The target is a bacterial VapC family toxin from a type II toxin-antitoxin system.

Target sequence: MSSYLLDSDVIISFLRGEDKTINLLEDLEKIAGVPATSPICIAEVQAGVKPGEEERTNNFLDSLKIYVLDRKIANKAGEYIREYKRKGVTLLLPDALIAATCTINNIPLATYNTKHYPMPEIKFVQSFLK

Starting nanobody sequence: EVQLVESGGGLVQAGGSLRLFCAASGFAVEDYDIAWLRQAPGKRREWVATIFVGGTTEYADSVKDRFTISRDNAKNTVSLQMNSLKPEDTAIYFCARLRFGGDYNKVSSATYWGQGTQVTVSS

The two are predicted to dock like this:
Amino acid sequence: MSSYLLDSDVIISFLRGEDKTINLLEDLEKIAGVPATSPICIAEVQAGVKPGEEERTNNFLDSLKIYVLDRKIANKAGEYIREYKRKGVTLLLPDALIAATCTINNIPLATYNTKHYPMPEIKFVQSFLK
Amino acid sequence: EVQLVESGGGLVQAGGSLRLFCAASGFAVEDYDIAWLRQAPGKRREWVATIFVGGTTEYADSVKDRFTISRDNAKNTVSLQMNSLKPEDTAIYFCARLRFGGDYNKVSSATYWGQGTQVTVSS
Repeated sequence: MSSYLLDSDVIISFLRGEDKTINLLEDLEKIAGVPATSPICIAEVQAGVKPGEEERTNNFLDSLKIYVLDRKIANKAGEYIREYKRKGVTLLLPDALIAATCTINNIPLATYNTKHYPMPEIKFVQSFLK
Repeated sequence: EVQLVESGGGLVQAGGSLRLFCAASGFAVEDYDIAWLRQAPGKRREWVATIFVGGTTEYADSVKDRFTISRDNAKNTVSLQMNSLKPEDTAIYFCARLRFGGDYNKVSSATYWGQGTQVTVSS
């Protein structure tokens, strides 16, 4: 069964109630398979949780499939950082780990911040691109 | 084709126990939030319990500590263990797949459900 990975910006946009993201995710459920995320995205979302938002945030995150970080993904993320440093591009570790997760598991990434992922092999969920 | 088939209902005395089963086909139960709903005679369908993709659970206040929702991924089933049954638990029980992003405790979040199984609790 196919999956697609939600970047933290998409999750945050949904939790804020932004209609654009709500509608996009509703449409994706019909055509793109099971929504997923990374522990990295979970950490970024949790870091911004305000008092009173905990239950709603945790219930939404618990509705997502989670692609765990393993040695293979960690190695790939390190390779991305090293490769792009040689090209003059600084990749942040969270972005490299998210990209590596998508590459190793061969799943597309749903994000509004495609500039953070310069790798040509990263496939983006098209409806999030403008 | 998405299908949900409930079973295990029947007549039971107050204070008794019953276990309901929900067999899913066309999707994996571990990939969706799954709920039990119920409809008592002459009443609106109401939410009973949800098991999330991640495996945590939530219950309506009226059944908390008496009912347990669980999932068997290998058999592709969800079950509802019902203990300390009361006459007010008498209802048709439905297993439902919830839409992604919907409220876990709202009947309106259900996108697929079965035909239901009758539970009757005698006093």

Every structure and binding outcome described here is a computed prediction, not a measurement.

The first trial makes the substitution F52M in the nanobody's CDR2 loop (numbering runs sequentially along each chain). The variant is predicted to bind far worse. F52 rests against N59 and D62 on a target helix, and with methionine there, no reliable binding pose emerges. A flexible chain may be a poor replacement for a broad, flat ring on this surface. The starting design remains the current lead.

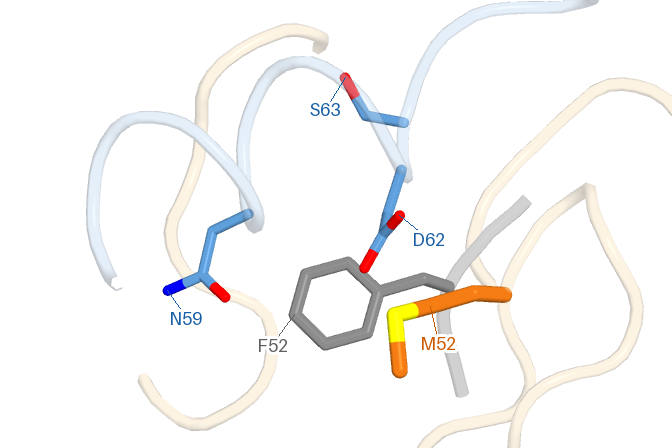
F52M beside target N59, D62 and S63, with the old side chain in gray, the new one in orange and target residues in blue. Throughout, dashed lines are the polar contacts of just the one model drawn; a bond that most other predictions lack is treated as absent in the text.

Trial 2 combines V53A in CDR2 with G101M and Y104W in CDR3, and ranks much lower. In the current lead, V53 touches target S63 and shares a backbone hydrogen bond with D62, G101 grazes target F14, and Y104 lies on target N59 while hydrogen bonding to E55. The variant cannot be placed with confidence, and the three effects cannot be separated.

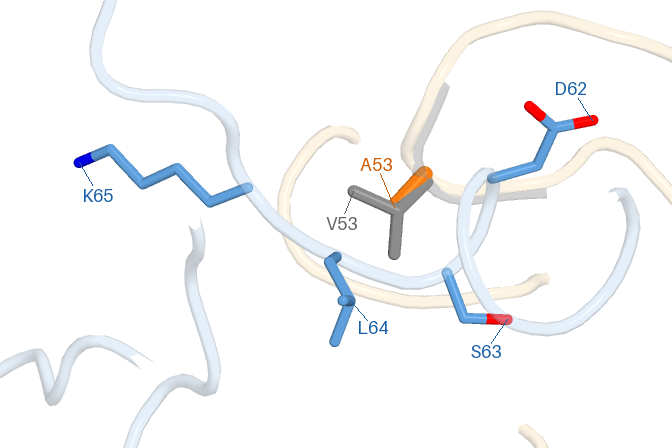
V53A with target residues D62, S63, L64 and K65.

Trial 3 tries T56R in CDR2, which is predicted to boost binding greatly. Threonine touches and hydrogen bonds to target D62. Arginine forms a salt bridge with that aspartate and a hydrogen bond to target N59, about one helical turn away, so its reach and positive charge probably both help. Elsewhere, binder Y32 gains contact with target V34, while binder Y104 loses its hydrogen bond to target E55. This design becomes the current lead.

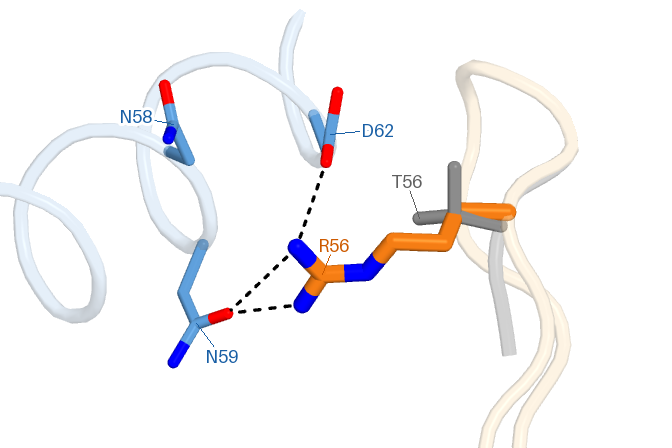
T56R next to target N58, N59 and D62.

With V53F, R99H and Y104N in trial 4, the modelled interaction gets much weaker. V53 sits against target S63 and L64 in the current lead, R99 in CDR3 only brushes target E29, and Y104 covers target N59. Phenylalanine could crowd the backbone contact at position 53, and asparagine offers less surface than tyrosine, but without a dependable pose these remain guesses.

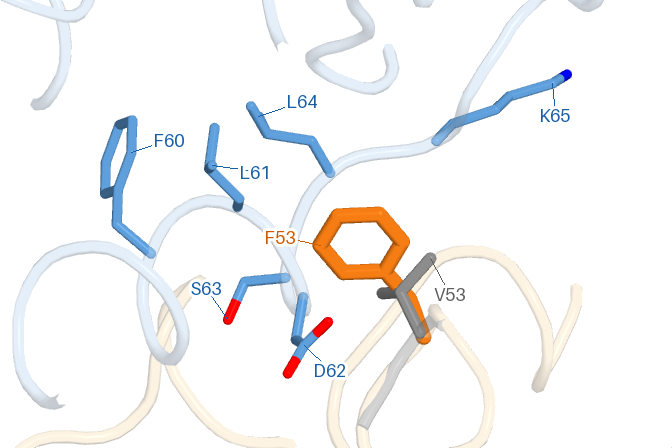
V53F laid onto the earlier design's pose, with target residues F60 through K65.

Trial 5 makes the single substitution R56N and ranks far lower. Asparagine touches and hydrogen bonds to target D62, much as the original threonine does, but the salt bridge and the bond to target N59 are gone. A short, neutral hydrogen bonding group appears unable to do arginine's job.

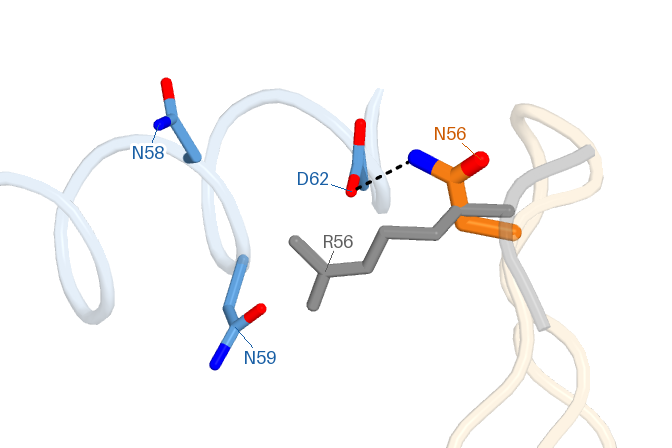
R56N alongside target N58, N59 and D62.

In trial 6, F52R, G101S and Y104L are together computed to be strongly unfavorable. They remove both aromatic rings that lie on target N59 and put a small polar group near target F14. No convincing complex results. Arginine at 52 might seem a natural partner for target D62, but any such attraction fails to rescue this combination.

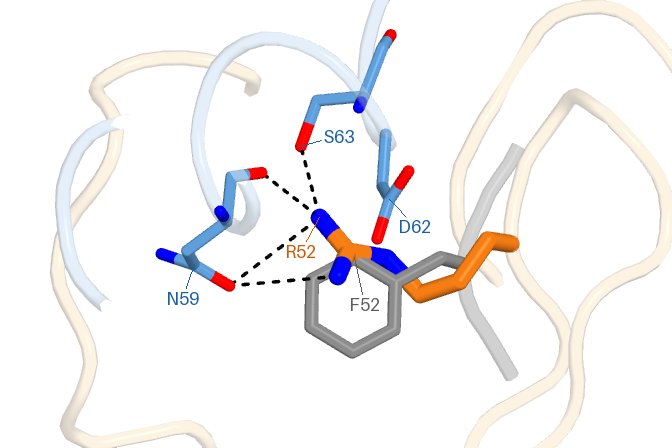
F52R near target N59, D62 and S63.

Trial 7 brings together Y32N in CDR1, F52Y and Y104L, and is predicted to bind much worse. The rings of Y32, on target M1 and V34, and Y104, on target N59, give way to smaller side chains, while the ring at 52 gains a hydroxyl. Lost packing is a plausible cause, though the variant's position is too uncertain to show it.

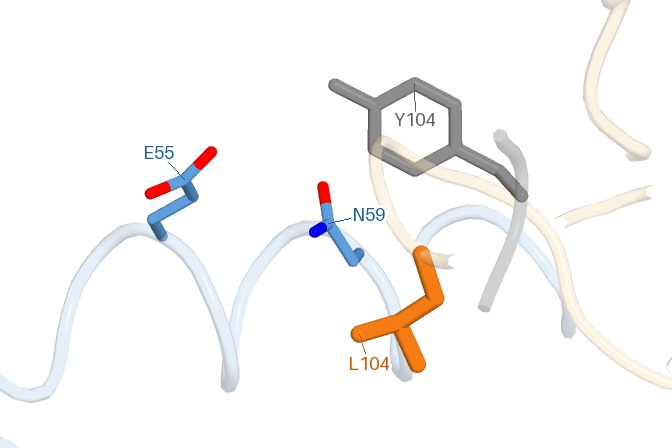
Y104L superimposed on the earlier design's pose, with target E55 and N59.

Trial 8 introduces D33E, V53I and F100I, a set predicted to diminish binding sharply. In the current lead, D33 in CDR1 hydrogen bonds to target S63, which V53 also touches. F100 in CDR3 fills a largely hydrophobic patch that includes target L6, L25, P35, F60 and L64. Each swap keeps the residue's broad chemical class, yet no trustworthy pose remains, suggesting that exact shape matters at one or more of these sites.

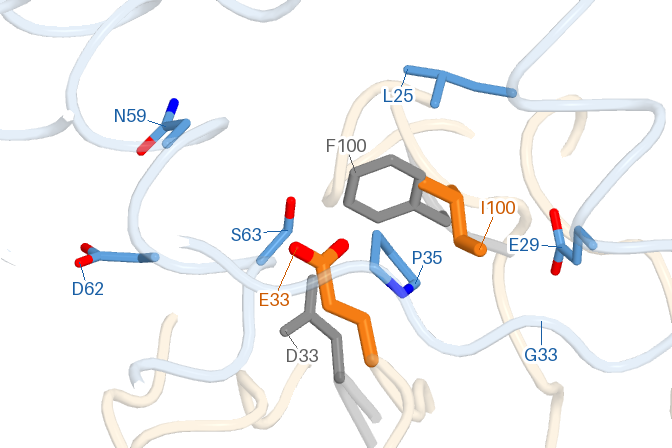
F100I and D33E among target L25, E29, G33, P35, N59, D62 and S63.

D33E returns in trial 9, with F52K and G54N. The design ranks far below the current lead. These changes lengthen the side chain that bonds to target S63, remove the ring on target N59 and D62, and add bulk where the G54 backbone bonds to that of target D62. The nanobody has no clear placement, so no single substitution can be blamed.

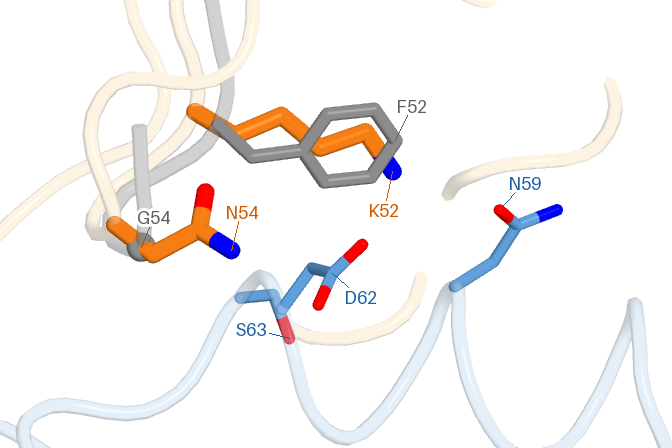
F52K and G54N with target N59, D62 and S63.

Trial 10 tests R56Y alone, and the modelled interaction becomes far weaker. Arginine's links to target N59 and D62 are replaced by no well-defined arrangement. Tyrosine is large and can hydrogen bond, but like threonine and asparagine it is neutral, which supports the idea that this position benefits from positive charge.

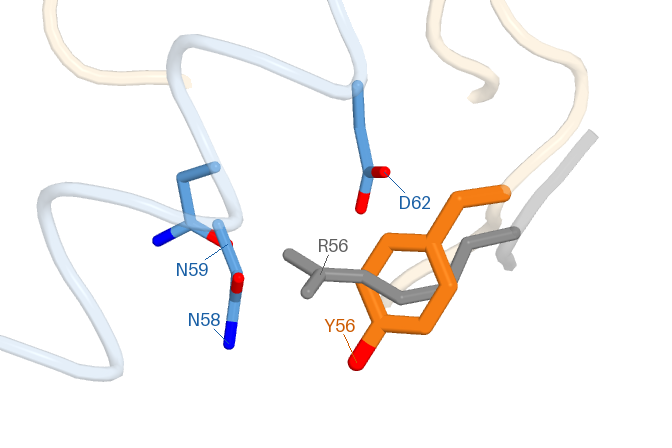
R56Y beside target N58, N59 and D62.

V53R, the only substitution in trial 11, is computed to be highly unfavorable. Valine fits against target S63 and L64 while its backbone bonds to that of target D62. With arginine, the model finds no settled pose. A long, charged side chain is probably hard to accommodate where the two backbones run so close.

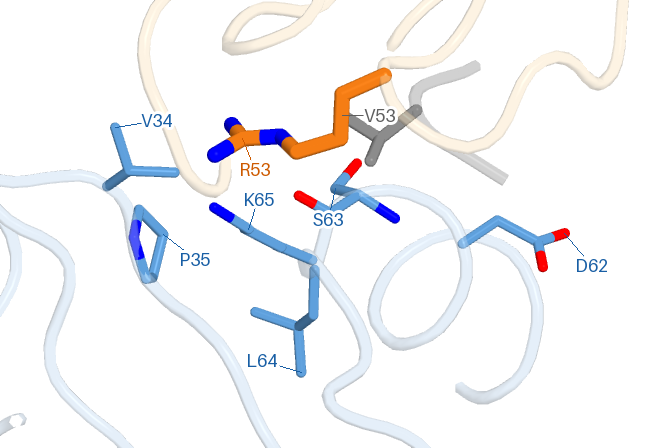
V53R with target V34, P35 and D62 through K65.

Trial 12 combines Y32A, F52Y and F100L, and is predicted to bind worse. A32 loses the tyrosine's contacts with target M1 and V34. Y52 keeps its ring on target N59 and D62 and adds a hydrogen bond to N59. L100 retains the backbone bond to target E29 and still meets L25, P35 and F60, but no longer reaches L6, S63 or L64. The thinner packing at 32 and 100 seems to outweigh the new bond.

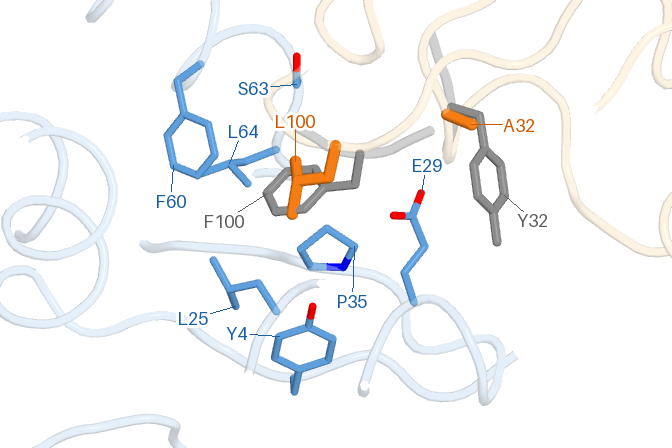
F100L and Y32A with target Y4, L25, E29, P35, F60, S63 and L64.

Trial 13 makes the substitution G101F, and predicted binding is essentially unchanged. Where glycine hardly reaches target F14, the new ring contacts F14, L25, E29, P35 and F60, and binder R99 gains a salt bridge to target E26. However, neighboring F100 trades target F60 and S63 for V34, and binder Y32 loses V34. The adjacent rings may be competing for one patch, cancelling the gains. G101F is not carried forward.

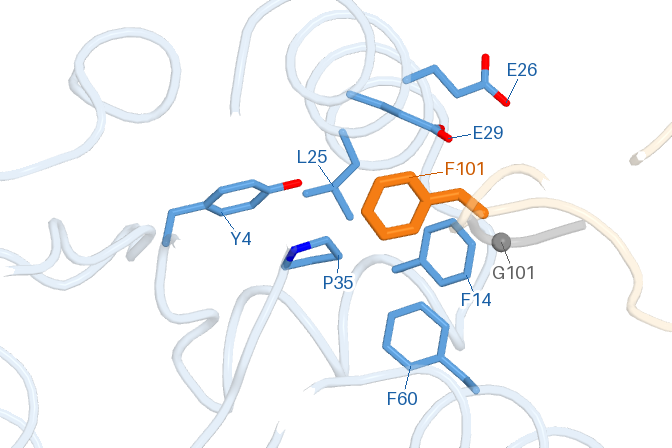
G101F among target Y4, F14, L25, E26, E29, P35 and F60.

In trial 14, D31E, Y32R and F52I give a design that ranks much lower. D31 and Y32 both lean on target V34 in the current lead, and F52 lies across target N59 and D62. Placing a charge by the valine or losing the ring at 52 could each be costly, but the prediction offers no firm geometry for telling them apart.

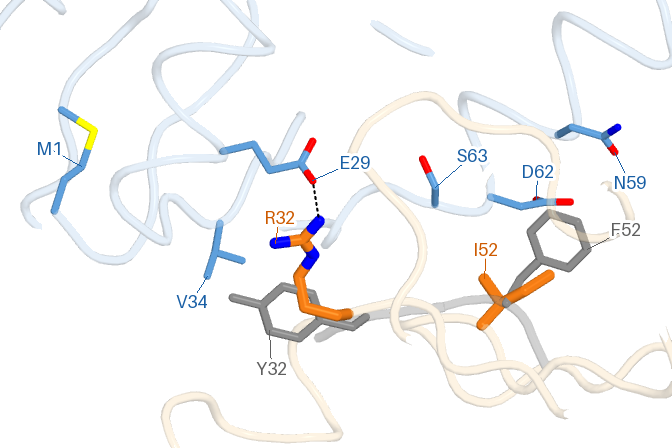
Y32R and F52I with target M1, E29, V34, N59, D62 and S63.

Trial 15 applies D31G, F52M and L98V, which are predicted to diminish binding severely. Glycine removes a side chain beside target V34, and valine shortens a CDR3 residue that only skims target E29. The binding mode is left unresolved. Since F52M has a similar effect alone in the first trial, it may be enough to account for this one.

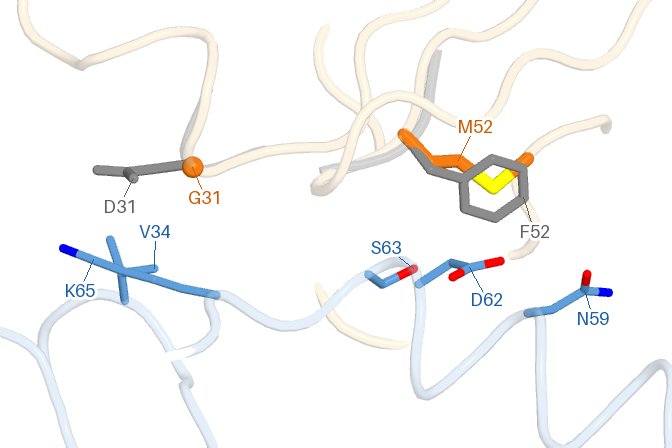
F52M and D31G laid onto the earlier design's pose, near target V34, N59, D62, S63 and K65.

Trial 16 changes one residue, L98K, and is predicted to bind far worse. Leucine makes only glancing contact with target E29, and the lysine variant has no reliable pose. The contacts do not explain so large a loss, although leucine might help hold CDR3 in shape.

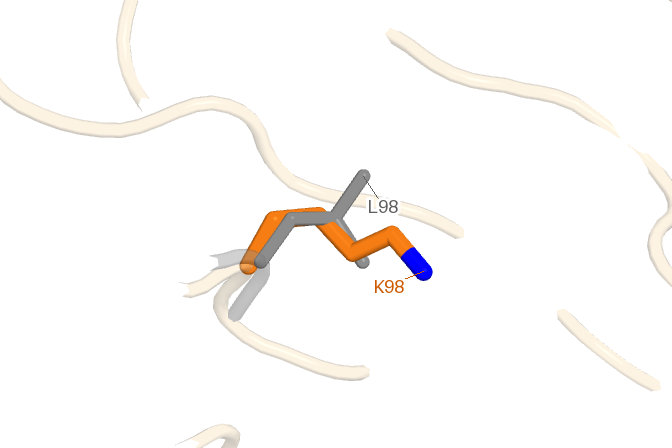
L98K laid onto the earlier design's pose, with no target residue close enough to be drawn.

D33A, R56N and F100Y make up trial 17, where the modelled interaction gets much weaker. A33 loses the hydrogen bond to target S63, and N56 scarcely reaches target D62. Y100 keeps its backbone bond to target E29 but sits against E29, V34 and P35, giving up the target's leucines and F60, perhaps because its hydroxyl resists burial. Binder Y32 also loses target V34. R56N is already costly alone, so the share of the other two is unknown.

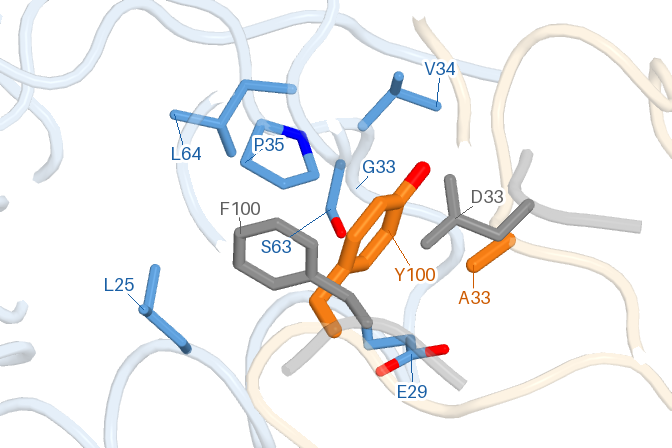
F100Y and D33A with target L25, E29, G33, V34, P35, S63 and L64.

Trial 18 combines G54S, E58K and G101L, and is predicted to bind better. S54 keeps the backbone bond to target D62 and adds another hydrogen bond and packing with it. Binder E58 has no stable contact in the current lead, whereas K58 forms a salt bridge with target E55. L101 settles against target F14, L25, E26 and E29, and its backbone bonds to E29.

Nearby, binder R99 gains a salt bridge to target E29 and R56 now presses against target D62, while F100 loses touch with target S63. Better charge matching and added hydrophobic contact are both likely contributors, though none of the three substitutions is tested alone. All three join the current lead.

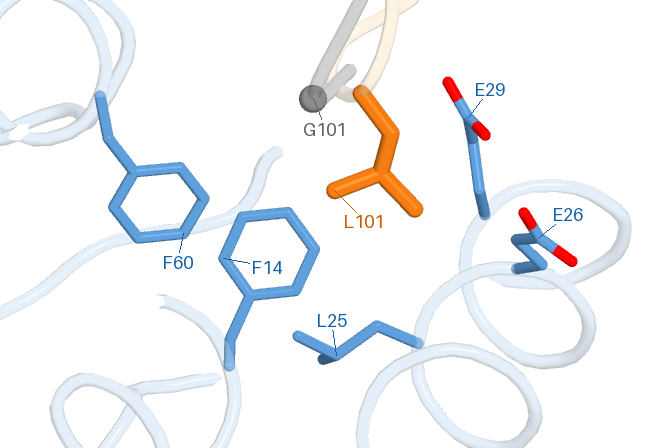
G101L among target F14, L25, E26, E29 and F60.

The best design overall is the one from trial 18, carrying G54S, T56R, E58K and G101L. It is predicted to bind far better than the starting nanobody, with a confidently modelled interface.

Final sequence: EVQLVESGGGLVQAGGSLRLFCAASGFAVEDYDIAWLRQAPGKRREWVATIFVSGRTKYADSVKDRFTISRDNAKNTVSLQMNSLKPEDTAIYFCARLRFLGDYNKVSSATYWGQGTQVTVSS

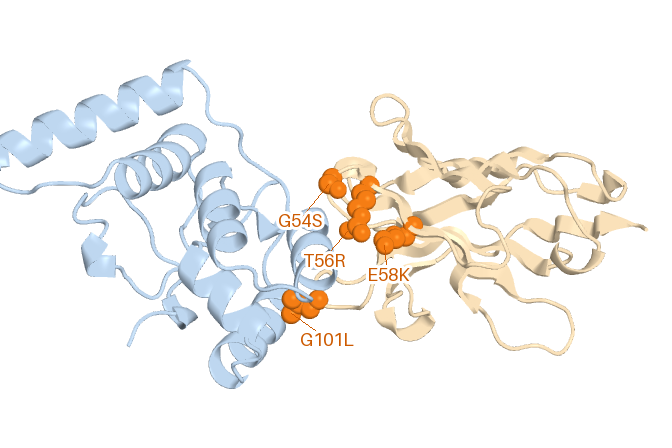
The whole final complex, with the target in pale blue, the binder in pale orange and the side chains that differ from the start as orange spheres.

Against this target, the predictions favor positive charge facing the acidic side chains of its helices. The clearest case is binder R56 on target D62 and N59, where threonine, asparagine and tyrosine all rank far lower. K58 on target E55 and R99 on target E29 fit the same pattern. Placement matters, since arginine at 53 and lysine at 98 are each computed to be very unfavorable.

Around target N59 to L64, the favored nanobody has an aromatic ring at 52, a compact valine at 53 and a small residue such as serine at 54, preserving the backbone hydrogen bonds to target D62. Methionine at 52 is best avoided. The favored design also keeps D33 on target S63, Y104 on target N59, and D31 and Y32 on target V34, although those positions are only ever changed in combinations.

Finally, the predictions favor nonpolar CDR3 side chains on the patch formed by target F14, L25, P35, F60 and L64, with backbone hydrogen bonds to target E29. Phenylalanine at 100 beside leucine at 101 is the pairing in the top-ranked design. A second phenylalanine at 101 brings no net gain, and every design that makes position 100 smaller or more polar ranks lower, though always alongside other substitutions.